# Recognition of a bacterial GIY-YIG protein by an antibody Fv

The target was a bacterial protein of the GIY-YIG nuclease family. Its site was a largely helical surface, mixing tryptophans and aliphatic side chains with charged ones.

Target sequence: MRRHRYFVYILSNKYDTTLYIGFTNDLRRRLTEHREKLSEFSSKYRLTKLVYFEEHQYVLNARQRERTLKHWNREWKDKLVSDVNPDWRDLSDQIPLD

Starting Fv: VH: QVQLQESGPGLVKPSETLSLTCTVSGFSISRASVHWVRQAPGKGLEWLGVISHNGKISYNTPFTSRLTISVDTSKNQFSLKLSSVTAADTAVYYCARYWSAALDHWGQGTLVTVSS VL: EIVLTQSPDFQSVTPKEKVTITCRASQSVGAFLHWYQQKPDQSPKLLIKHATALQSGIPSRFSGSGSGTDFTLTINSLEAEDAATYYCQQTNKTPNTFGQGTKLEIK

Predicted structure:
Amino acid sequence: MRRHRYFVYILSNKYDTTLYIGFTNDLRRRLTEHREKLSEFSSKYRLTKLVYFEEHQYVLNARQRERTLKHWNREWKDKLVSDVNPDWRDLSDQIPLD
Amino acid sequence: QVQLQESGPGLVKPSETLSLTCTVSGFSISRASVHWVRQAPGKGLEWLGVISHNGKISYNTPFTSRLTISVDTSKNQFSLKLSSVTAADTAVYYCARYWSAALDHWGQGTLVTVSS
Amino acid sequence: EIVLTQSPDFQSVTPKEKVTITCRASQSVGAFLHWYQQKPDQSPKLLIKHATALQSGIPSRFSGSGSGTDFTLTINSLEAEDAATYYCQQTNKTPNTFGQGTKLEIK
Repeated sequence: MRRHRYFVYILSNKYDTTLYIGFTNDLRRRLTEHREKLSEFSSKYRLTKLVYFEEHQYVLNARQRERTLKHWNREWKDKLVSDVNPDWRDLSDQIPLD
Repeated sequence: QVQLQESGPGLVKPSETLSLTCTVSGFSISRASVHWVRQAPGKGLEWLGVISHNGKISYNTPFTSRLTISVDTSKNQFSLKLSSVTAADTAVYYCARYWSAALDHWGQGTLVTVSS
Repeated sequence: EIVLTQSPDFQSVTPKEKVTITCRASQSVGAFLHWYQQKPDQSPKLLIKHATALQSGIPSRFSGSGSGTDFTLTINSLEAEDAATYYCQQTNKTPNTFGQGTKLEIK
């Protein structure tokens, strides 16, 4: 039952200049992986702020959604985020509990 | 569980003010847009307005002089007031949540009839 | 204001057929076009968000395509329960607008 939850999500860096789009069946674990202290760059380039997520029941729909979002231009991605998160704040506290 | 429920009087006299509330649960109202949509009997959907995540309000153009949308966060309630009503305002009124992409949860709707 | 024009207004359809409904916007809405289903005496139900993304709990026979001004909702192998009125909605600009609706009935 809980294994049928899939997430498509967007991370940003601190300055919201770079976006990363991903998909996972365990959003909390995936965020932890993104936030590991093995730093290749200064903190300003780390993609660790969760600015958007959406839930899917079926893995194929989530994968197609991820591919679609990756091909969107930046203006469309910005509107997607701003419509639900106008302050571009970290939404980690909104991840559904299992 | 996300829920929205409209309530208010089912009958309003012409020239008076239609007043509705939308009581919500299962999500933070400070983090969602709530939209109002109406549907006259046998007709299509008509967007009335929205109160956005940051409290900004936008109204559909024909309604800017008559429509007021508000929120009471302490009561988890959104309100709609439409002044100077006529028979043309007879409709089912819906509140709906904009979360993640679109209007993903709708209230059951409440019929308001404008009649003498 | 962005006008959404749906086609057809009405269609009588046979079960198991493929059904296509179109929505044309008077100006570009990017990907911010959504599809809803409404059965008699019920609230609208979200089917497709952002032109192509199937909402959780919606059968896979529903799909959406398009961007900009031209959008399509497809029901692949229609079922009797799909008899309803279908609406497109744009959220690219306020006022957010709906199409006039497409009513599907079963032959």

Residues were numbered sequentially along each chain, not by an antibody convention. All structures and binding effects were computed, not measured. Each mutant was compared with the baseline, the best design up to that point.

## Mutant 1

Heavy-chain R31Y replaced an arginine salt-bridged to target D93, and light-chain F32Y altered a ring lying against target W72, W76 and K79. The mutant showed reduced predicted binding. Both tyrosines formed hydrogen bonds, but these may not have repaid the lost salt bridge and W72 contact.

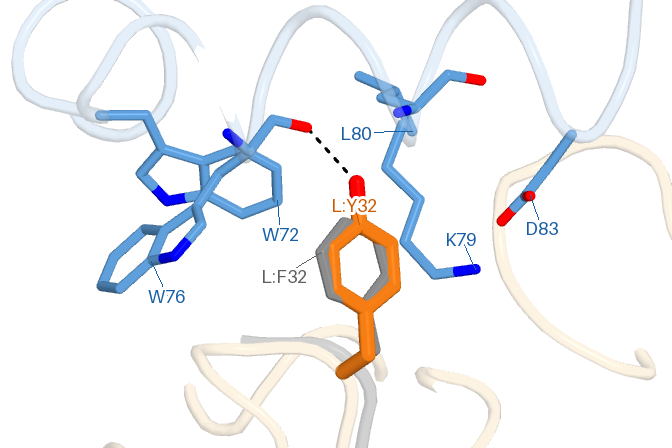
Light-chain F32Y, old side chain gray and new orange, with target W72, W76, K79 and L80 in blue. Throughout, dashed lines are the polar contacts of just the one model drawn; the text counts only contacts that most of the models share.

## Mutant 2

Heavy-chain H53P/S100A came with light-chain N92D. The histidine had touched target V84 and P86, while the other two only grazed the site. With these changes, binding was likely to be comparable, and the baseline stood. Proline kept only P86 and aspartate engaged target K79, perhaps an even trade.

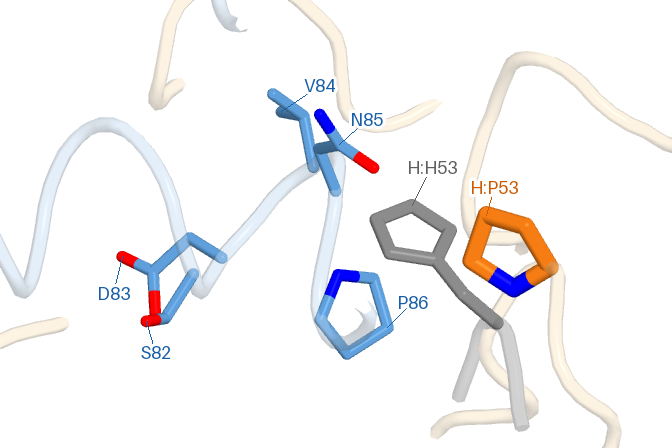
Heavy-chain H53P beside target V84 and P86.

## Mutant 3

Heavy-chain A101L and light-chain A31P replaced alanines, the first scarcely reaching target V84, the second resting on W72 and W76. The verdict was likely better binding, and this became the baseline. Leucine lay against target K79, L80 and D83, its backbone hydrogen-bonded to D83, while proline kept both tryptophans. Fuller packing, a stiffer loop or both may have helped.

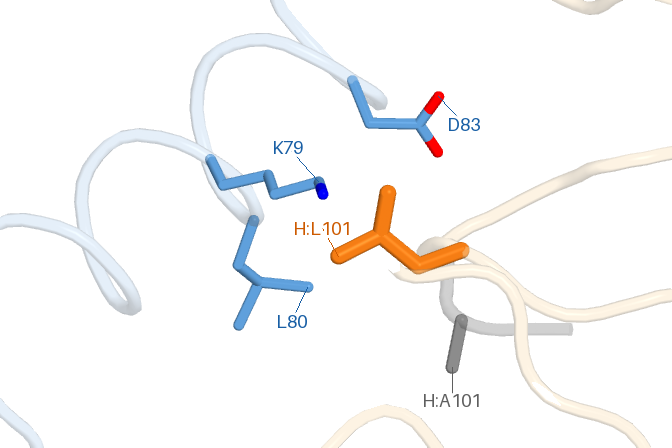
Heavy-chain A101L with target K79, L80 and D83, the old binder superposed on the new pose.

## Mutant 4

Heavy-chain V34M changed a residue with no steady target contact. The mutant showed improved predicted binding and was carried forward. Methionine made no steady contact either, so direct contacts did not explain the gain.

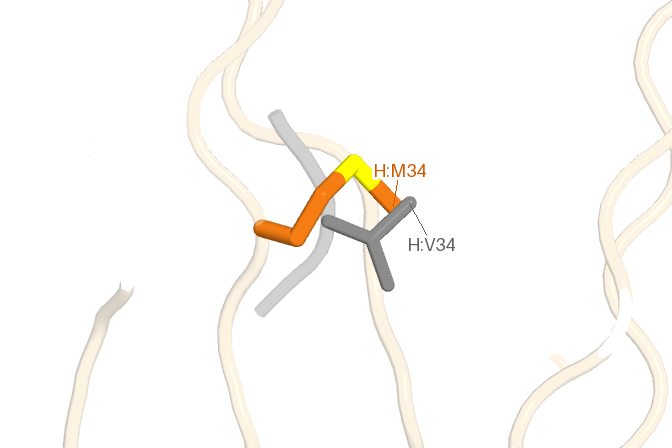
Heavy-chain V34M, with no target residue near enough to draw.

## Mutant 5

Heavy-chain W99D/L101Y replaced residues covering target V84, K79, L80 and D83. With this pair, binding was likely to be far poorer. Aspartate hardly reached V84, and tyrosine lay toward target Y52 and E54, losing the backbone bond to D83. The loop had probably lost both nonpolar cover and anchorage.

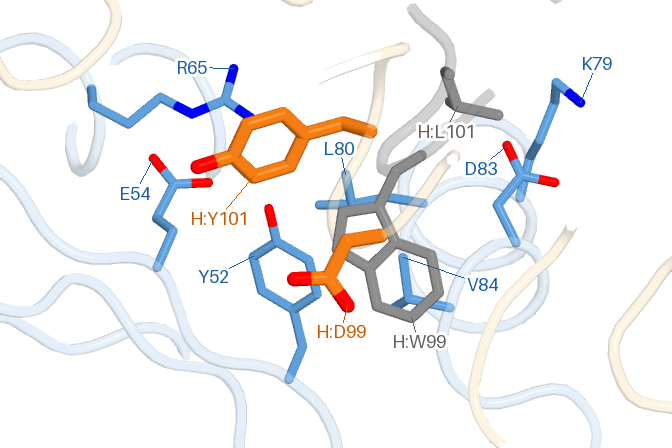
Heavy-chain W99D/L101Y with target Y52, E54, L80, D83 and V84.

## Mutant 6

Heavy-chain S100A/L101F accompanied light-chain A53P. Serine had hydrogen-bonded to target Y52 and D83, leucine had met K79, L80 and D83, and alanine had touched R65. In short, binding was likely much worse. Phenylalanine and proline kept their predecessors' partners, but the new alanine lost both bonds. A bulky ring may have unsettled the loop, although no change was isolated.

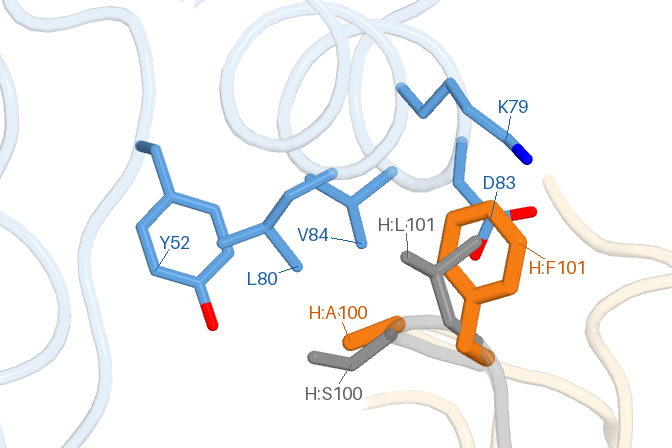
Heavy-chain S100A/L101F with target Y52, K79, L80 and D83.

## Mutant 7

Heavy-chain Y98Q/S100A was combined with light-chain A53L. Tyrosine had leaned on target D83, serine had bonded to Y52 and D83, and alanine had met R65. The mutant showed improved predicted binding and became the baseline.

Glutamine added a hydrogen bond to target D83, heavy-chain A100 kept the backbone bond to it, and leucine lay against target R65. Light-chain N92 also gained a bond to target K79. An amide donor facing a carboxylate plausibly helped, though the credit could not be divided.

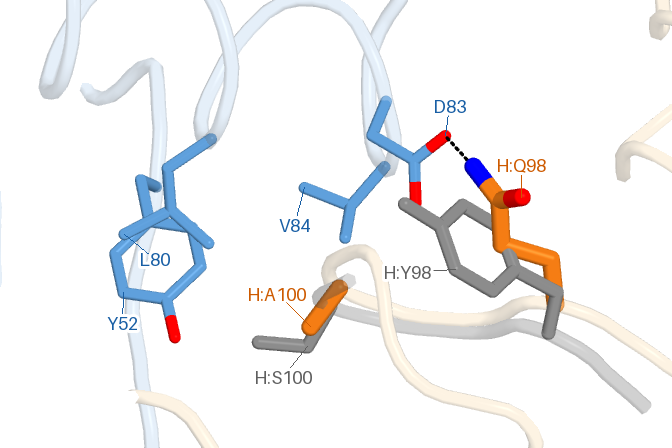
Heavy-chain Y98Q/S100A with target Y52, L80, D83 and V84.

## Mutant 8

Light-chain F32I/L53E replaced the ring on target W72, W76 and K79 and the leucine on R65. With both changes, binding was likely to be poorer. Isoleucine reached only W76. Glutamate formed a salt bridge with R65 but sat near target E54, so repulsion and lost packing may have outweighed the new bridge.

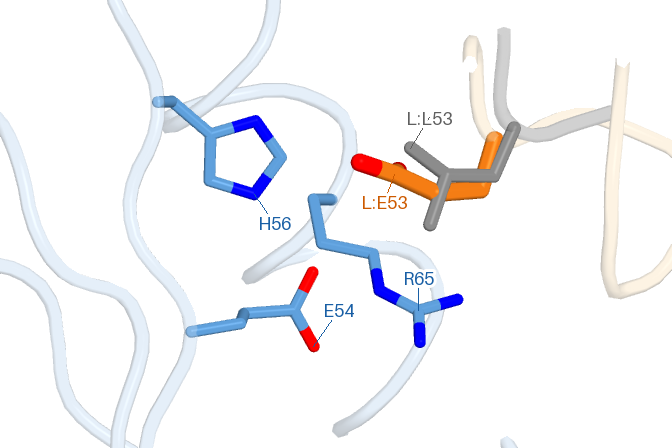
Light-chain L53E with target E54, H56 and R65.

## Mutant 9

Light-chain P31D changed the proline resting on target W72 and W76. The verdict was likely much worse binding. Aspartate retained only W72. A carboxylate is costly to strip of water and probably suited this aromatic surface poorly.

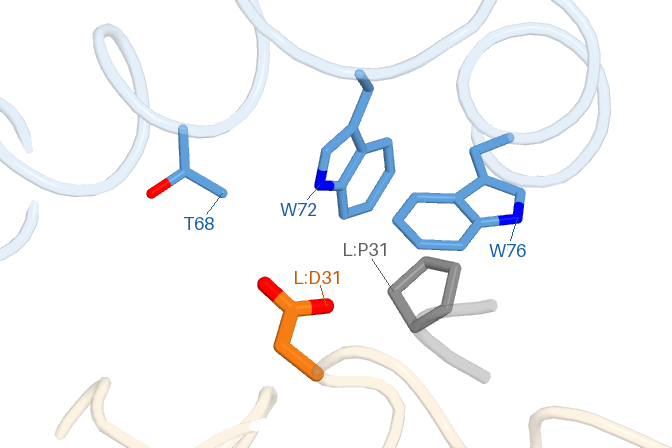
Light-chain P31D with target T68, W72 and W76.

## Mutant 10

Heavy-chain L101R joined light-chain P31W/H50D. Leucine had touched target K79 and D83, proline W72 and W76, and histidine R65 and W72. The mutant showed sharply reduced predicted binding. Aspartate paired with target R65 and tryptophan added T68, while arginine exchanged K79 for L80. These contacts did not readily explain so large a loss.

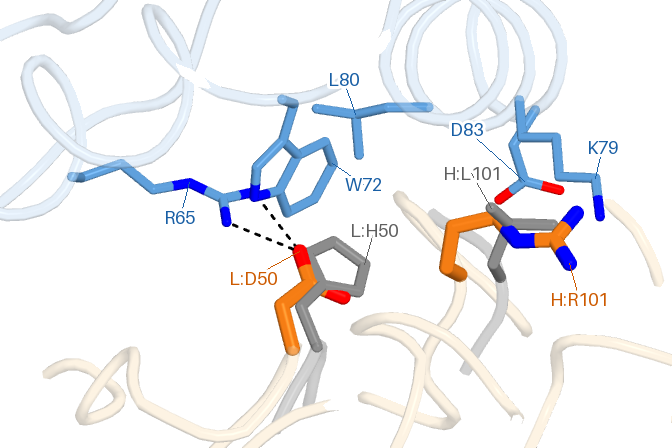
Heavy-chain L101R and light-chain H50D with target R65, W72, L80 and D83.

## Mutant 11

Heavy-chain H53W altered a contact with target P86, and light-chain P31S/F32W altered the pair on target W72 and W76. With these changes, binding was likely to be far poorer. The complex could not be modelled reliably, leaving no contacts to interpret.

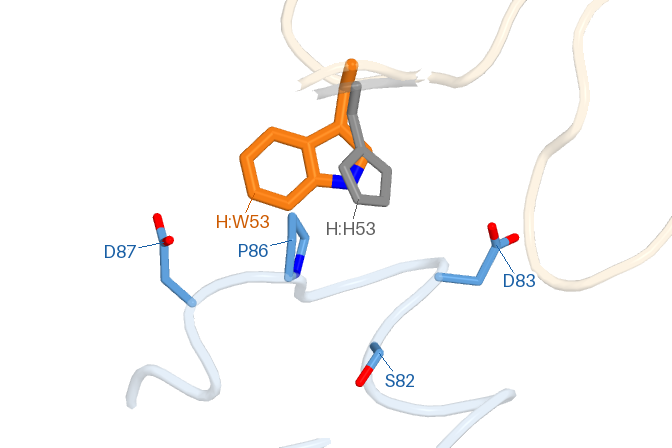
Heavy-chain H53W near target S82, D83, P86 and D87, the mutant superposed on the earlier pose.

## Mutant 12

Heavy-chain Q98R/L101I replaced two residues hydrogen-bonded to target D83. In brief, binding was likely much worse. Both new residues merely brushed the target, and heavy-chain A100 also lost its bond to D83. Arginine's length or isoleucine's branching near the backbone may have dislodged the loop.

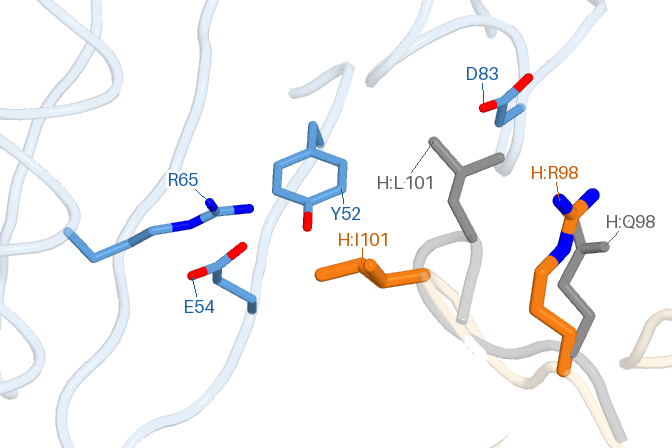
Heavy-chain Q98R/L101I with target Y52, E54, R65 and D83, the old binder superposed on the new pose.

## Mutant 13

Light-chain P31R again replaced the proline on target W72 and W76. The mutant showed greatly reduced predicted binding. Arginine touched both tryptophans, but the pose shifted. Together with P31D, this suggested a position suited to a compact, uncharged residue.

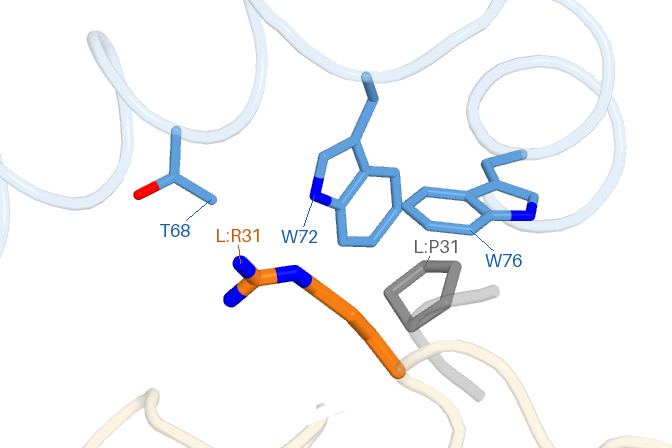
Light-chain P31R with target T68, W72 and W76.

## Mutant 14

Light-chain G30F/F32W enlarged a glycine grazing target W76 and the ring on W72, W76 and K79. With this pair, binding was likely to be comparable, and the baseline stayed. Phenylalanine met W76 and tryptophan added target L80, so more aromatic contact apparently offered little here.

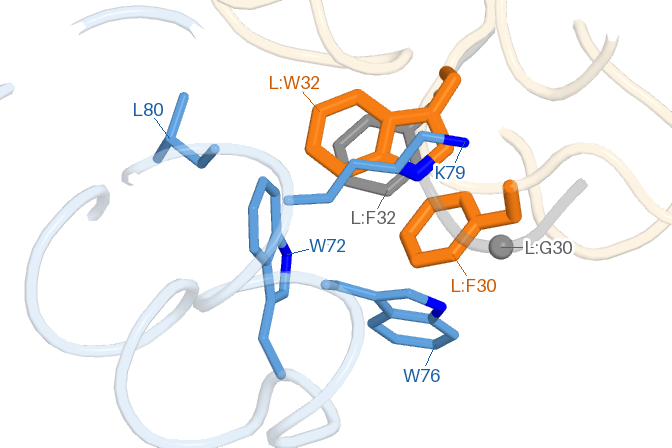
Light-chain G30F/F32W with target W72, W76, K79 and L80.

## Mutant 15

Heavy-chain S33R/W99V/A100V changed a serine skimming target D83, the tryptophan on V84 and an alanine backbone-bonded to D83. The verdict was likely worse binding. Arginine formed a salt bridge with D83 and heavy-chain V100 gained packing, but V99 made little contact. As in mutant 5, removing the tryptophan may have been costly.

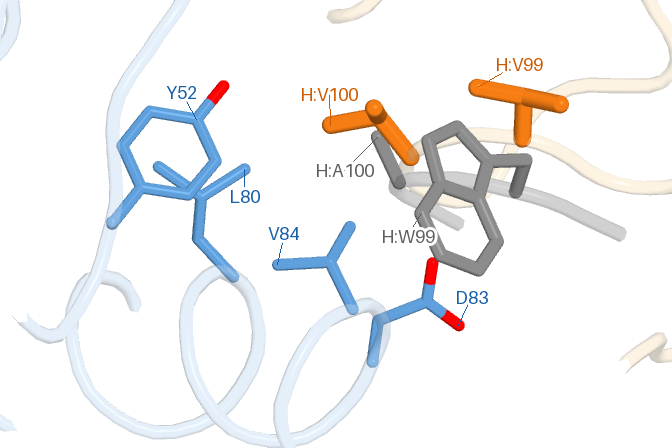
Heavy-chain W99V/A100V with target Y52, L80, D83 and V84.

## Mutant 16

Heavy-chain A100D came with light-chain P31M/F32I, changing a backbone partner of target D83 and the pair on W72 and W76. The mutant showed greatly reduced predicted binding. No dependable pose emerged, so repulsion from D83 and lost aromatic packing remained conjectures.

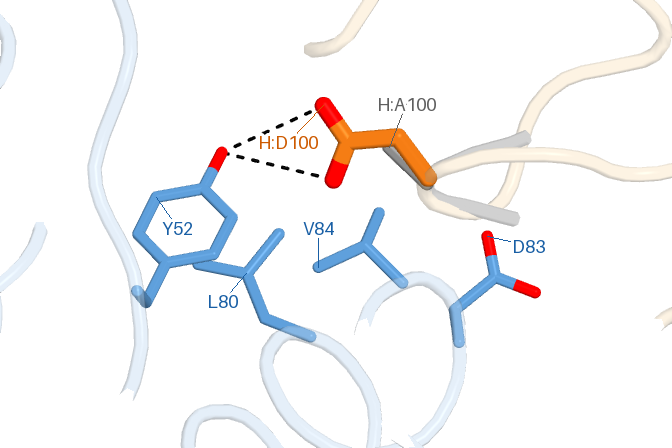
Heavy-chain A100D with target Y52, L80, D83 and V84.

## Mutant 17

Light-chain N92I replaced an asparagine bonded to target K79 through both side chain and backbone. With this change, binding was likely to be comparable, and it was not retained. Isoleucine kept the backbone bond, and its packing against K79 perhaps offset the lost side-chain bond.

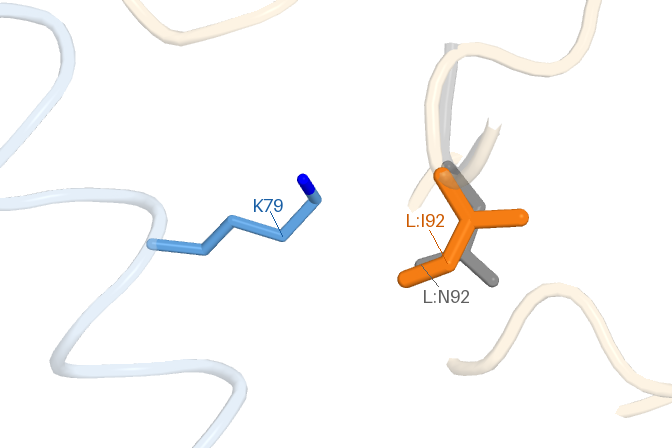
Light-chain N92I beside target K79.

## Mutant 18

Light-chain H50M replaced a histidine that hydrogen-bonded to target R65 and touched W72. In short, binding was likely worse. Methionine kept W72 and reached target L80 but lost the bond, which was apparently worth more than the extra nonpolar contact.

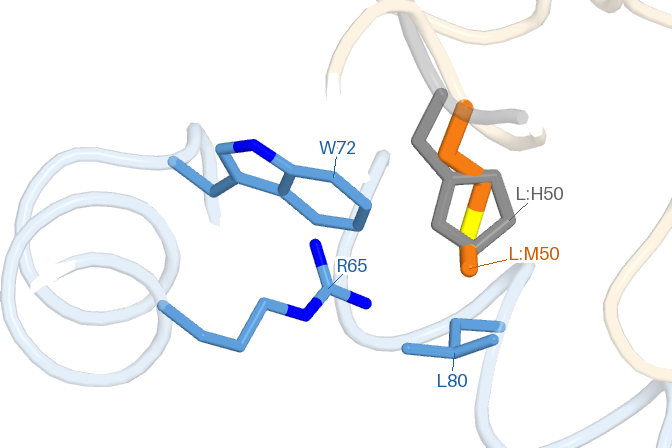
Light-chain H50M with target R65, W72 and L80.

## The resulting design

The best design was mutant 7, carrying heavy-chain V34M/Y98Q/S100A/A101L and light-chain A31P/A53L. It was predicted to bind far better than the starting Fv, with a confidently modelled interface.

Final Fv: VH: QVQLQESGPGLVKPSETLSLTCTVSGFSISRASMHWVRQAPGKGLEWLGVISHNGKISYNTPFTSRLTISVDTSKNQFSLKLSSVTAADTAVYYCARQWALALDHWGQGTLVTVSS VL: EIVLTQSPDFQSVTPKEKVTITCRASQSVGPFLHWYQQKPDQSPKLLIKHATLLQSGIPSRFSGSGSGTDFTLTINSLEAEDAATYYCQQTNKTPNTFGQGTKLEIK

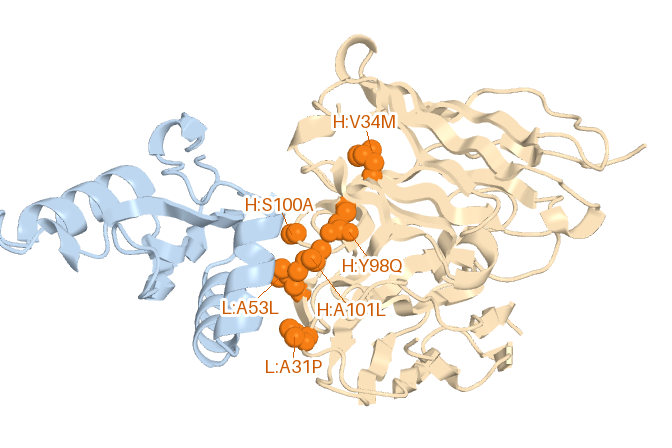
The final complex, target pale blue and binder pale orange, with side chains changed from the start as orange spheres.

## What the predictions favored

On the heavy chain, the predictions favored surrounding target D83 with hydrogen bonds from Q98 and the backbones of A100 and L101, while W99 covered target V84. Mutants that replaced this tryptophan or leucine all fared worse, though always alongside other changes. Heavy-chain M34 helped without steady contact.

On the light chain, they favored compact P31 and an aromatic residue at 32 against target W72 and W76. Target R65 was best served by hydrogen-bonding light-chain H50, with L53 alongside, whereas light-chain position 92 accepted asparagine or isoleucine against target K79.

The predictions argued against either charge at light-chain 31, against disturbing the backbone bonds to target D83, and against gaining salt bridges at the expense of established packing.